Mutating a nanobody against a Bacillota multidrug transporter

The target is a multidrug transporter from Bacillota, possibly just one domain of it: MAEYEFKEKDWKLFRAKIGGWQEAYMEKLLEEYKEILSEDIPASKRFWKLEKKIREDQKNPGVLIDDMRRSTMLVNLYSLIGWQVISLEDLSDFSEDLQKKVAWFTGR

The starting nanobody, numbered sequentially along its chain as the target is: QVQLVESGGGSVQAGGSLRLSCAASGVTGEIKLMGWFRQAPGKQREFVAAINVSGGSAYYADSVKGRFTITRDNAKNTMYLQMDSLKPEDTAVYYCNAAIIDRSGNLYFYWGQGTQVTVSS

A model of the two together, with the target as the first chain:
């Protein structure tokens, strides 16, 4: 497969948007955590269920991206789409070439 | 030079299971993503599943979600696709793929040669 051509404009846009995307996604996670805390089960089971959920959510790019570089932008966008942190509509301001690549590599 | 080699394909009856493997060799850069695509006769190649190496997060096409599981052996640069509850519609050549960043910081995508999966009704 031929290499993908990087555009600095897309990178600057990604840097500008990622914080807002993650905040919005984590608001959704907080609602899920409230549901766990409201379950009619013993407090200790709710505590450990929540701990496990939070630990698993740290693997989600909507919570944490541990490798934020120009070279990793495309792969991070694939993951954000794949995990439904964002949709293709959220990429409408990005270059058309990038939008097509993300759609194809995520099955969207 | 990077090579991806698929294995584990074969013929199975509907409802059966198969496990595909993809071994990467010749890697001198960083693998960031590994995944599976498939191509049925007369159709375009389509996405199946992928796993992000950094966080181990996996995501799936809707058509296979809940039936297929992608995993990676961190020590061996090997990725697996466990395919359960197989349907005739899953019949295709399955290709593994890896996104690798070289030492100059450039991202390249590599493809295997494919392995045939045939699901009989």
């Amino acid at each position: 497969m031929a290499e993908y051509e990087f555009k600095e404009k897309d990178w600057k846009l990604f840097r500008a948007k990622i914080g807002g995307w993650q905040e919005a996604y984590m608001e959704k996670l907080l609602e899920e955590y409230k549901e766990i805390l409201s379950e009619d089960i013993p407090a200790s089971k709710r505590f450990w269920k929540l701990e496990k959920k939070i630990r698993e959510d740290q693997k989600n790019p909507g919570v944490l991206i541990d490798d934020m570089r120009r070279s990793t932008m495309l792969v991070n966008l694939y993951s954000l789409i794949g995990w439904q942190v964002i949709s293709l509509e959220d990429l409408s301001d990005f270059s058309e070439d990038l939008q097509k690549k993300v759609a194809w590599f995520t099955g969207r | 030079q990077v090579q991806l080699v698929e294995s584990g394909g074969g013929s199975v009856q509907a409802g059966g299971s198969l496990r595909l493997s993809c071994a990467a060799s010749g890697v001198t850069g960083e693998i960031k993503l590994m995944g599976w695509f498939r191509q049925a006769p007369g159709k375009q190649r389509e996405f199946v599943a992928a796993i992000n190496v950094s966080g181990g997060s996996a995501y799936y096409a809707d058509s296979v979600k809940g039936r297929f599981t992608i995993t990676r052996d961190n020590a061996k640069n090997t990725m697996y696709l466990q395919m359960d509850s197989l349907k005739p519609e899953d019949t295709a050549v399955y290709y593994c793929n890896a996104a690798i960043i070289d030492r100059s910081g450039n991202l390249y995508f590599y493809w295997g040669q494919g392995t045939q999966v045939t699901v009989s009704s």

Every structure and outcome here comes from computation, and none from a laboratory measurement.

Q: The starting design is the first reference, the best so far against which each round is judged. Its L33, in CDR1, rests against the target's V75. What does L33S do?

A: Computed binding goes down sharply, and the complex cannot be modelled with confidence. Serine is short and polar, so it probably leaves the greasy valine without a partner.

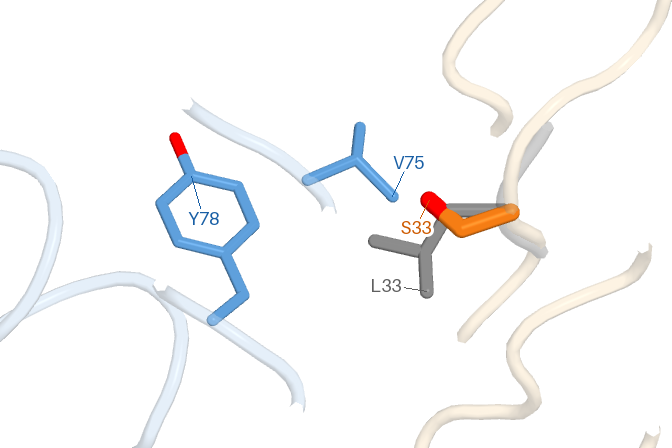
L33S laid onto the reference pose near target V75 and Y78, with the old side chain gray, the new one orange and target residues blue. The close-ups each come from a single predicted structure, whose polar contacts are dashed; a bond that most other predictions lack is treated as absent in the text.

Q: The binder's Y59, in CDR2, lies across target Y78, S79, G82 and W83, while its Y108, in CDR3, meets target E3. How does Y59D+Y108N fare?

A: The pair is predicted to be strongly deleterious, with no reliable pose. Aspartate seems a poor replacement for a ring on a largely nonpolar patch, but either mutation could be responsible.

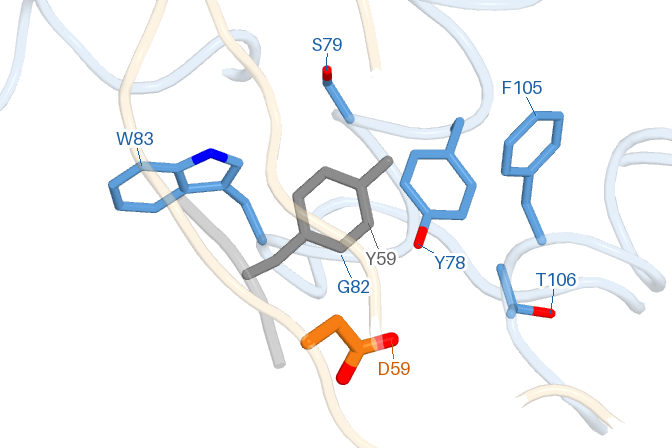
Y59D with target Y78, S79, G82, W83, F105 and T106.

Q: K32 in CDR1 forms a salt bridge with target D67, leans on V75 and sits near the like-charged R69. What happens with K32R?

A: Computed binding goes down. Arginine keeps the salt bridge and the uncomfortable closeness to R69, but loses the V75 contact. Its broad tip may fit less well here, so matching the charge appears insufficient.

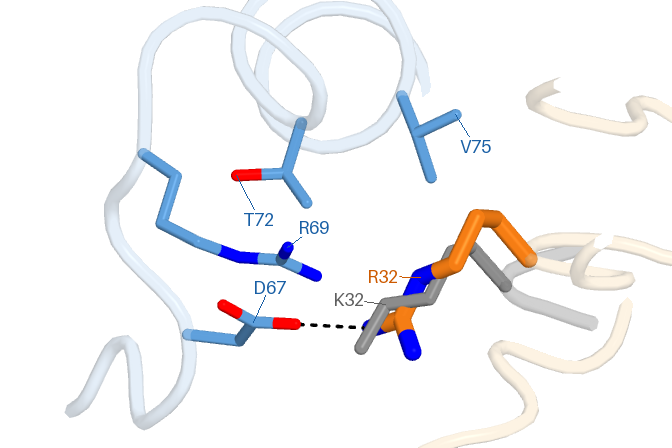
K32R with target D67, R69, T72 and V75.

Q: The binder's L33 touches target V75, and L107 in CDR3 covers both L74 and V75. What about L33W+L107S?

A: Predicted binding falls a long way, and no dependable pose emerges. Tryptophan may crowd the valine, serine may leave the hydrophobic patch bare, or both.

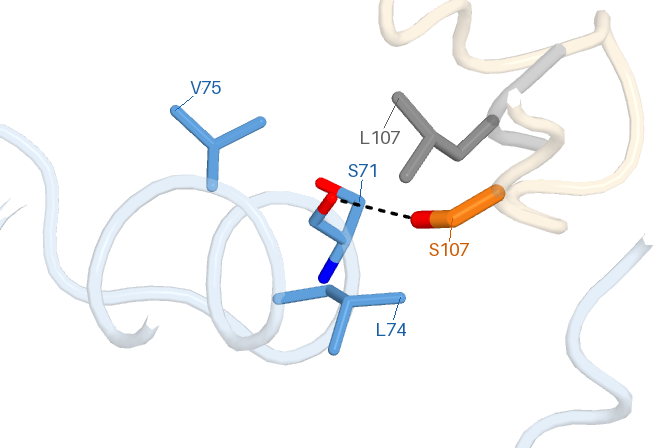
L107S with target S71, L74 and V75.

Q: Near L107 and its target partners L74 and V75, the binder's F109 meets the aromatic rings of target Y78 and F105. What comes of L107V+F109I?

A: The predicted effect is severely deleterious, leaving the binding mode uncertain. Both replacements are hydrophobic, but they are smaller and branch close to the backbone, so they may miss the surfaces their predecessors reached.

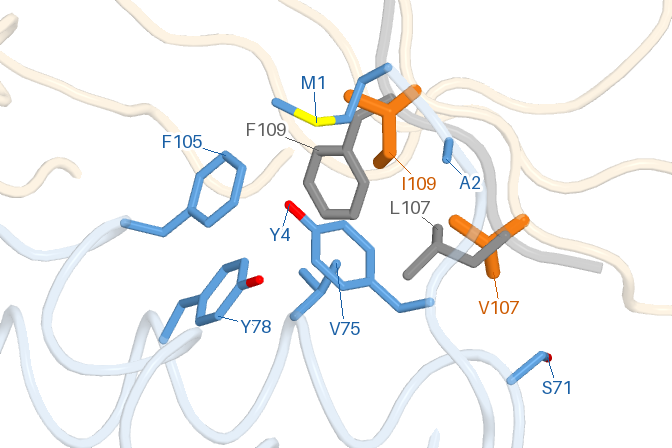
L107V+F109I laid onto the reference pose, with target residues including V75, Y78 and F105.

Q: In CDR3, L107 sits on target L74 and V75, and Y108 on E3. How does L107K+Y108K turn out?

A: Computed binding drops steeply, without a trustworthy pose. A lysine at 108 could in principle pair with the target's glutamate, but one at 107 would bring charge to a nonpolar surface, a plausible source of the loss.

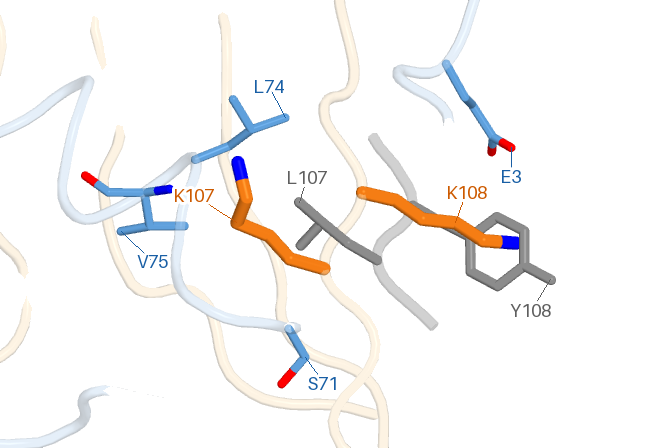
L107K+Y108K with target E3, S71, L74 and V75.

Q: What does L107V do by itself, at the binder's contact with target L74 and V75?

A: It is predicted to be strongly deleterious, again with no clear placement of the nanobody. This mutation is therefore enough for a large loss even with F109 intact. Leucine's shape seems to matter as well as its greasiness.

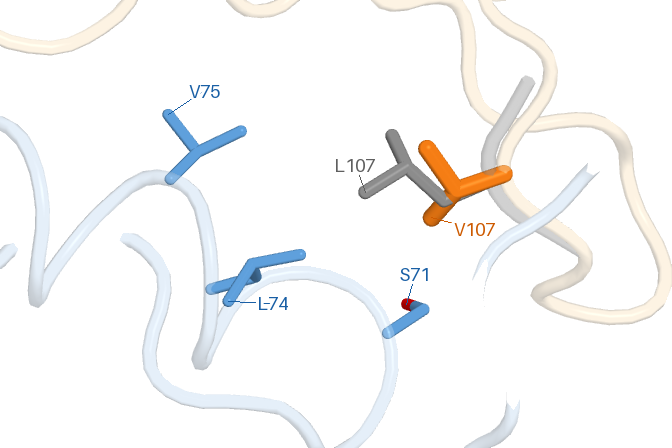
L107V laid onto the reference pose near target S71, L74 and V75.

Q: N52 in CDR2 hydrogen bonds to target S79, and G105 in CDR3 only grazes S71. What is the effect of N52Q+G105H?

A: Computed binding goes up, and this design becomes the reference. The binder's Q52 keeps the S79 bond, adds one to N76 and settles against V75, while H105 just brushes R69 and S71. Glutamine's extra reach is a plausible explanation, though neither mutation is tested alone.

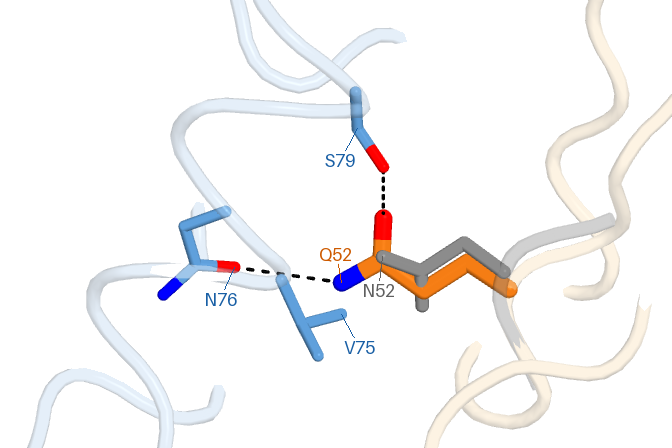
N52Q with target V75, N76 and S79.

Q: The binder's Y59 covers target Y78, S79, G82 and W83, and its L107 covers L74 and V75. Where does Y59I+L107H lead?

A: To a large fall in computed binding. I59 loses W83, and H107 gives up V75, instead touching L74 and Y4 and making backbone hydrogen bonds with E3 and Y4.

Elsewhere, the binder's H105 picks up target F6 and R70, and its S54 switches its hydrogen bond from D66 to D67. The salt bridges from binder E30 to target R69 and from binder K32 to target D67 both disappear. The interface seems to have shifted, with the new contacts failing to make up for the old.

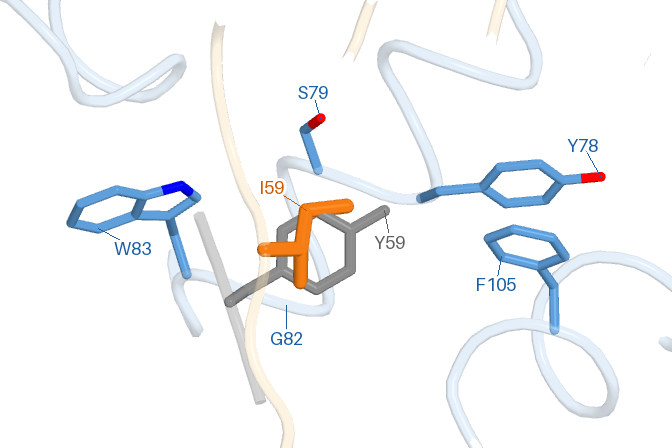
Y59I with target Y78, S79, G82, W83 and F105.

Q: The binder's Y59 spans the target patch from Y78 to W83, while Y108 now only skims E3. What does Y59S+Y108D do?

A: This pair is predicted to be highly deleterious, and its pose is unresolved. Serine gives up the ring's broad surface, and aspartate may be repelled by the target's E3. The two effects cannot be separated.

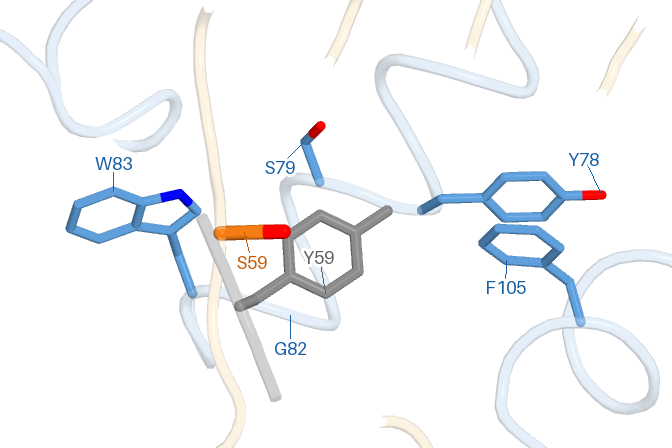
Y59S with target Y78, S79, G82, W83 and F105.

Q: The binder's L33 now contacts target V75 and F105, and Y59 still lies on Y78, S79, G82 and W83. What about L33F+Y59F?

A: Computed binding goes down heavily. Yet F33 keeps both partners and adds Y78, and F59 keeps all of tyrosine's. The contacts do not explain the loss.

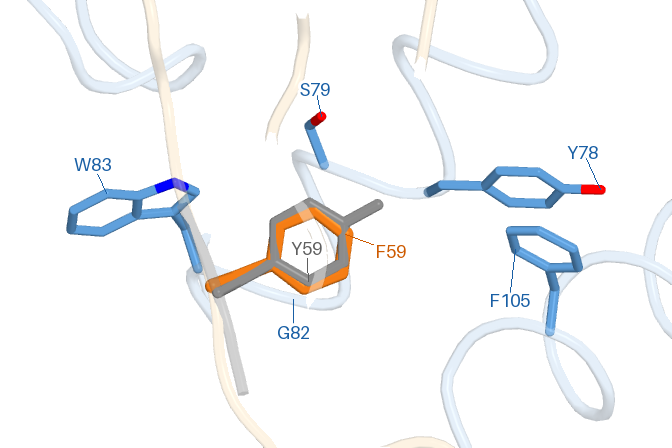
Y59F with target Y78, S79, G82, W83 and F105.

Q: H105 in CDR3 makes only glancing contact with target R69 and S71. How does H105D fare?

A: It is predicted to be beneficial and is carried into the new reference. Aspartate forms a salt bridge with R69 and a hydrogen bond with S71. Since this is the only mutation, the gain belongs to it, most likely because a carboxylate complements both the positive arginine and the serine hydroxyl.

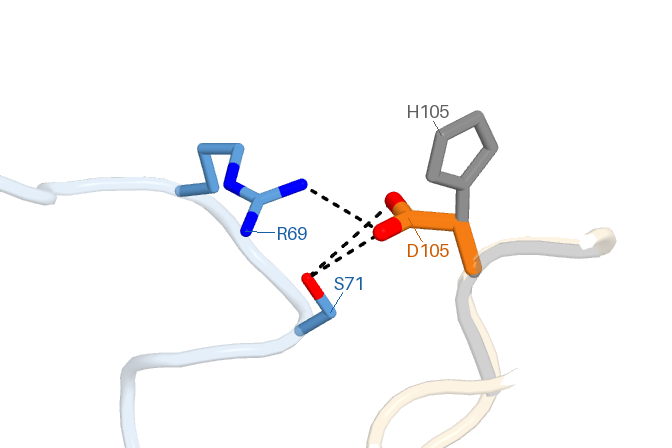
H105D with target R69 and S71.

Q: G55 in CDR2 hardly reaches target K59, and the binder's L107 rests on L74 and V75. What happens with G55E+L107Y?

A: Predicted binding is far weaker, and no convincing pose is found. Tyrosine may be too bulky for the leucine's place. Glutamate could pair with K59, but might also be repelled by the target's nearby D66.

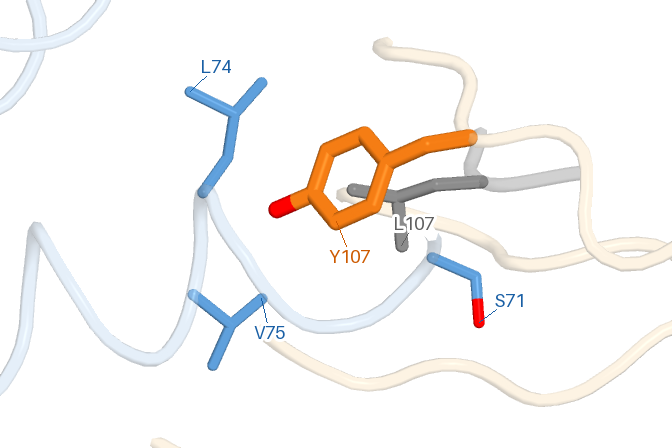
L107Y with target S71, L74 and V75.

Q: In the reference, the binder's Q52 hydrogen bonds to target S79, and I101 in CDR3 touches S71. What is the result of Q52L+I101V?

A: Computed binding goes down. L52 still touches S79 but cannot hydrogen bond through its side chain, and V101 stays on S71. New contacts from binder K32 to target T72 and from binder Y108 to target E3 do not compensate. The missing amide may matter, as may the smaller residue at 101.

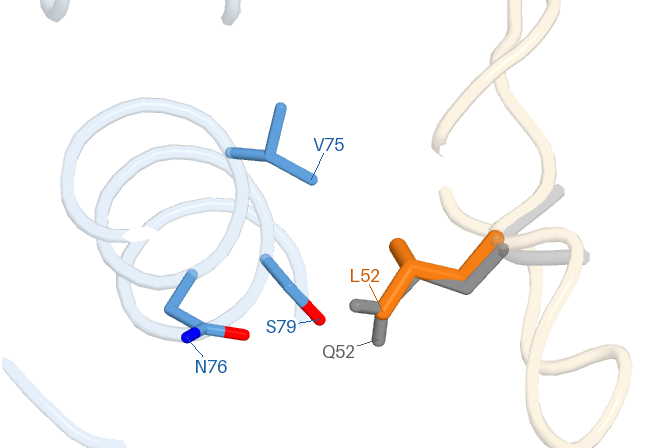
Q52L with target V75, N76 and S79.

Q: In CDR2, G55 is only just in touch with target K59, while S57 lies against K59 and W83. What does G55L+S57G do?

A: Computed binding goes up, and both mutations join the reference. L55 nestles against target L64 and D66, while G57 keeps only faint contact with K59 and W83. The binder's Q52 loses its bond to S79, so that bond is evidently dispensable here. New hydrophobic contact with L64 may drive the gain, though glycine could also help the loop adjust.

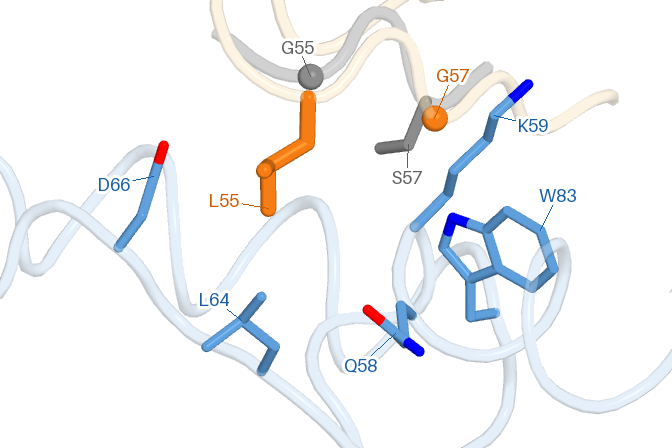
G55L+S57G with target Q58, K59, L64, D66 and W83.

Q: The binder's L107 remains on target L74 and V75. What about L107G?

A: The mutation is predicted to be deleterious. Glycine makes no lasting contact with the target, which fits a loss of hydrophobic packing. The drop is milder than valine's, so size alone is not the explanation. The reference has also changed, and its added contacts may cushion the loss.

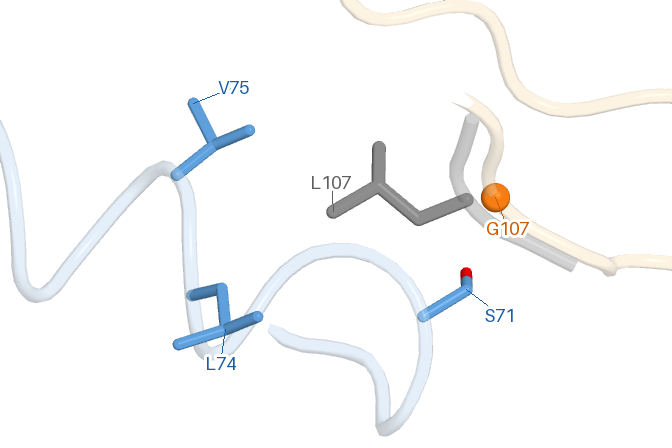
L107G with target S71, L74 and V75.

Q: The binder's K32 pairs with target D67 close to R69, and its Y59 now rests on S79, G82 and W83. How does K32Y+Y59I turn out?

A: Computed binding declines sharply. Y32 touches target D67, T72, V75 and N76, hydrogen bonding to N76 and the backbone of D67, but the salt bridge is gone. I59 keeps tyrosine's partners. The lost charge pair or the lost ring could be the cause, and a busier interface does not make up for it.

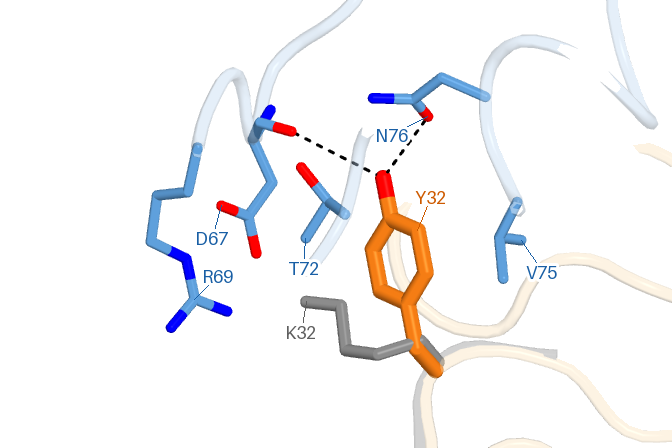
K32Y with target D67, R69, T72, V75 and N76.

Q: With the binder's Y59 on target S79, G82 and W83, and L107 on L74 and V75, what does Y59F+L107G do?

A: Predicted binding goes down. F59 keeps those partners and adds Y78, the binder's Q52 regains its bond to S79, and G107 again has no stable contact. The outcome resembles L107G alone, suggesting that Y59F neither rescues it nor adds much harm. That makes L33F the likelier cause of the earlier L33F+Y59F loss, although the references differ.

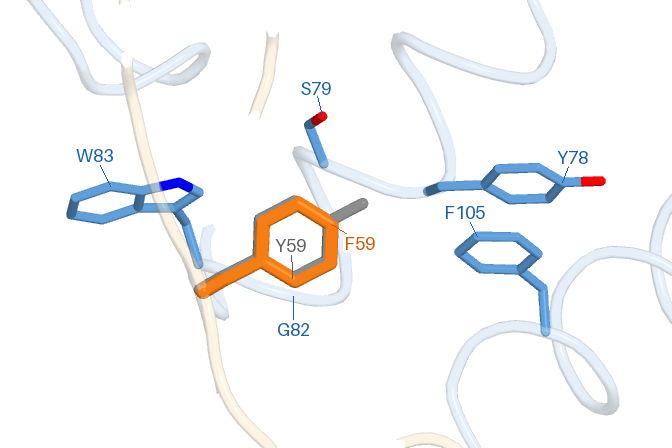
Y59F with target Y78, S79, G82, W83 and F105.

The best design carries N52Q+G55L+S57G+G105D, with position 105 reached by way of histidine. Its modelled interface is confident, and its computed binding is far above that of the start.

The final sequence: QVQLVESGGGSVQAGGSLRLSCAASGVTGEIKLMGWFRQAPGKQREFVAAIQVSLGGAYYADSVKGRFTITRDNAKNTMYLQMDSLKPEDTAVYYCNAAIIDRSDNLYFYWGQGTQVTVSS

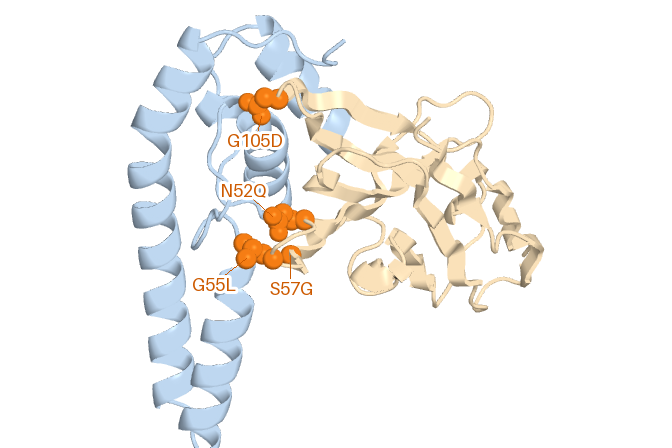
The final complex, with the target pale blue, the binder pale orange and side chains that differ from the start as orange spheres.

For this target, the predictions favor a closely fitted hydrophobic core. The binder's L33 and L107 cover target V75, along with F105 and L74 respectively, and every variant that replaces either leucine fares worse. An aromatic ring at binder position 59 appears to suit the patch around G82 and W83, though that position is never mutated alone. The binder's F109 meets target Y78 and F105, while framework residues F37, F47 and W111, all untested, cover the stretch from W104 to T106.

Around that core, the predictions favor complementary charges: binder K32 for target D67, and binder E30 and D105 for target R69, with D105 also bonding to S71. In CDR2, they favor a leucine at 55 that reaches target L64, introduced together with glycine at 57, and more tentatively glutamine at 52.

The changes to avoid, by these predictions, are shrinking, enlarging or adding polarity to the binder's leucines at 33 and 107, putting small polar residues at 59, and replacing K32, even with arginine. Extra contacts alone are a poor guide, since several variants gain them while computed binding goes down.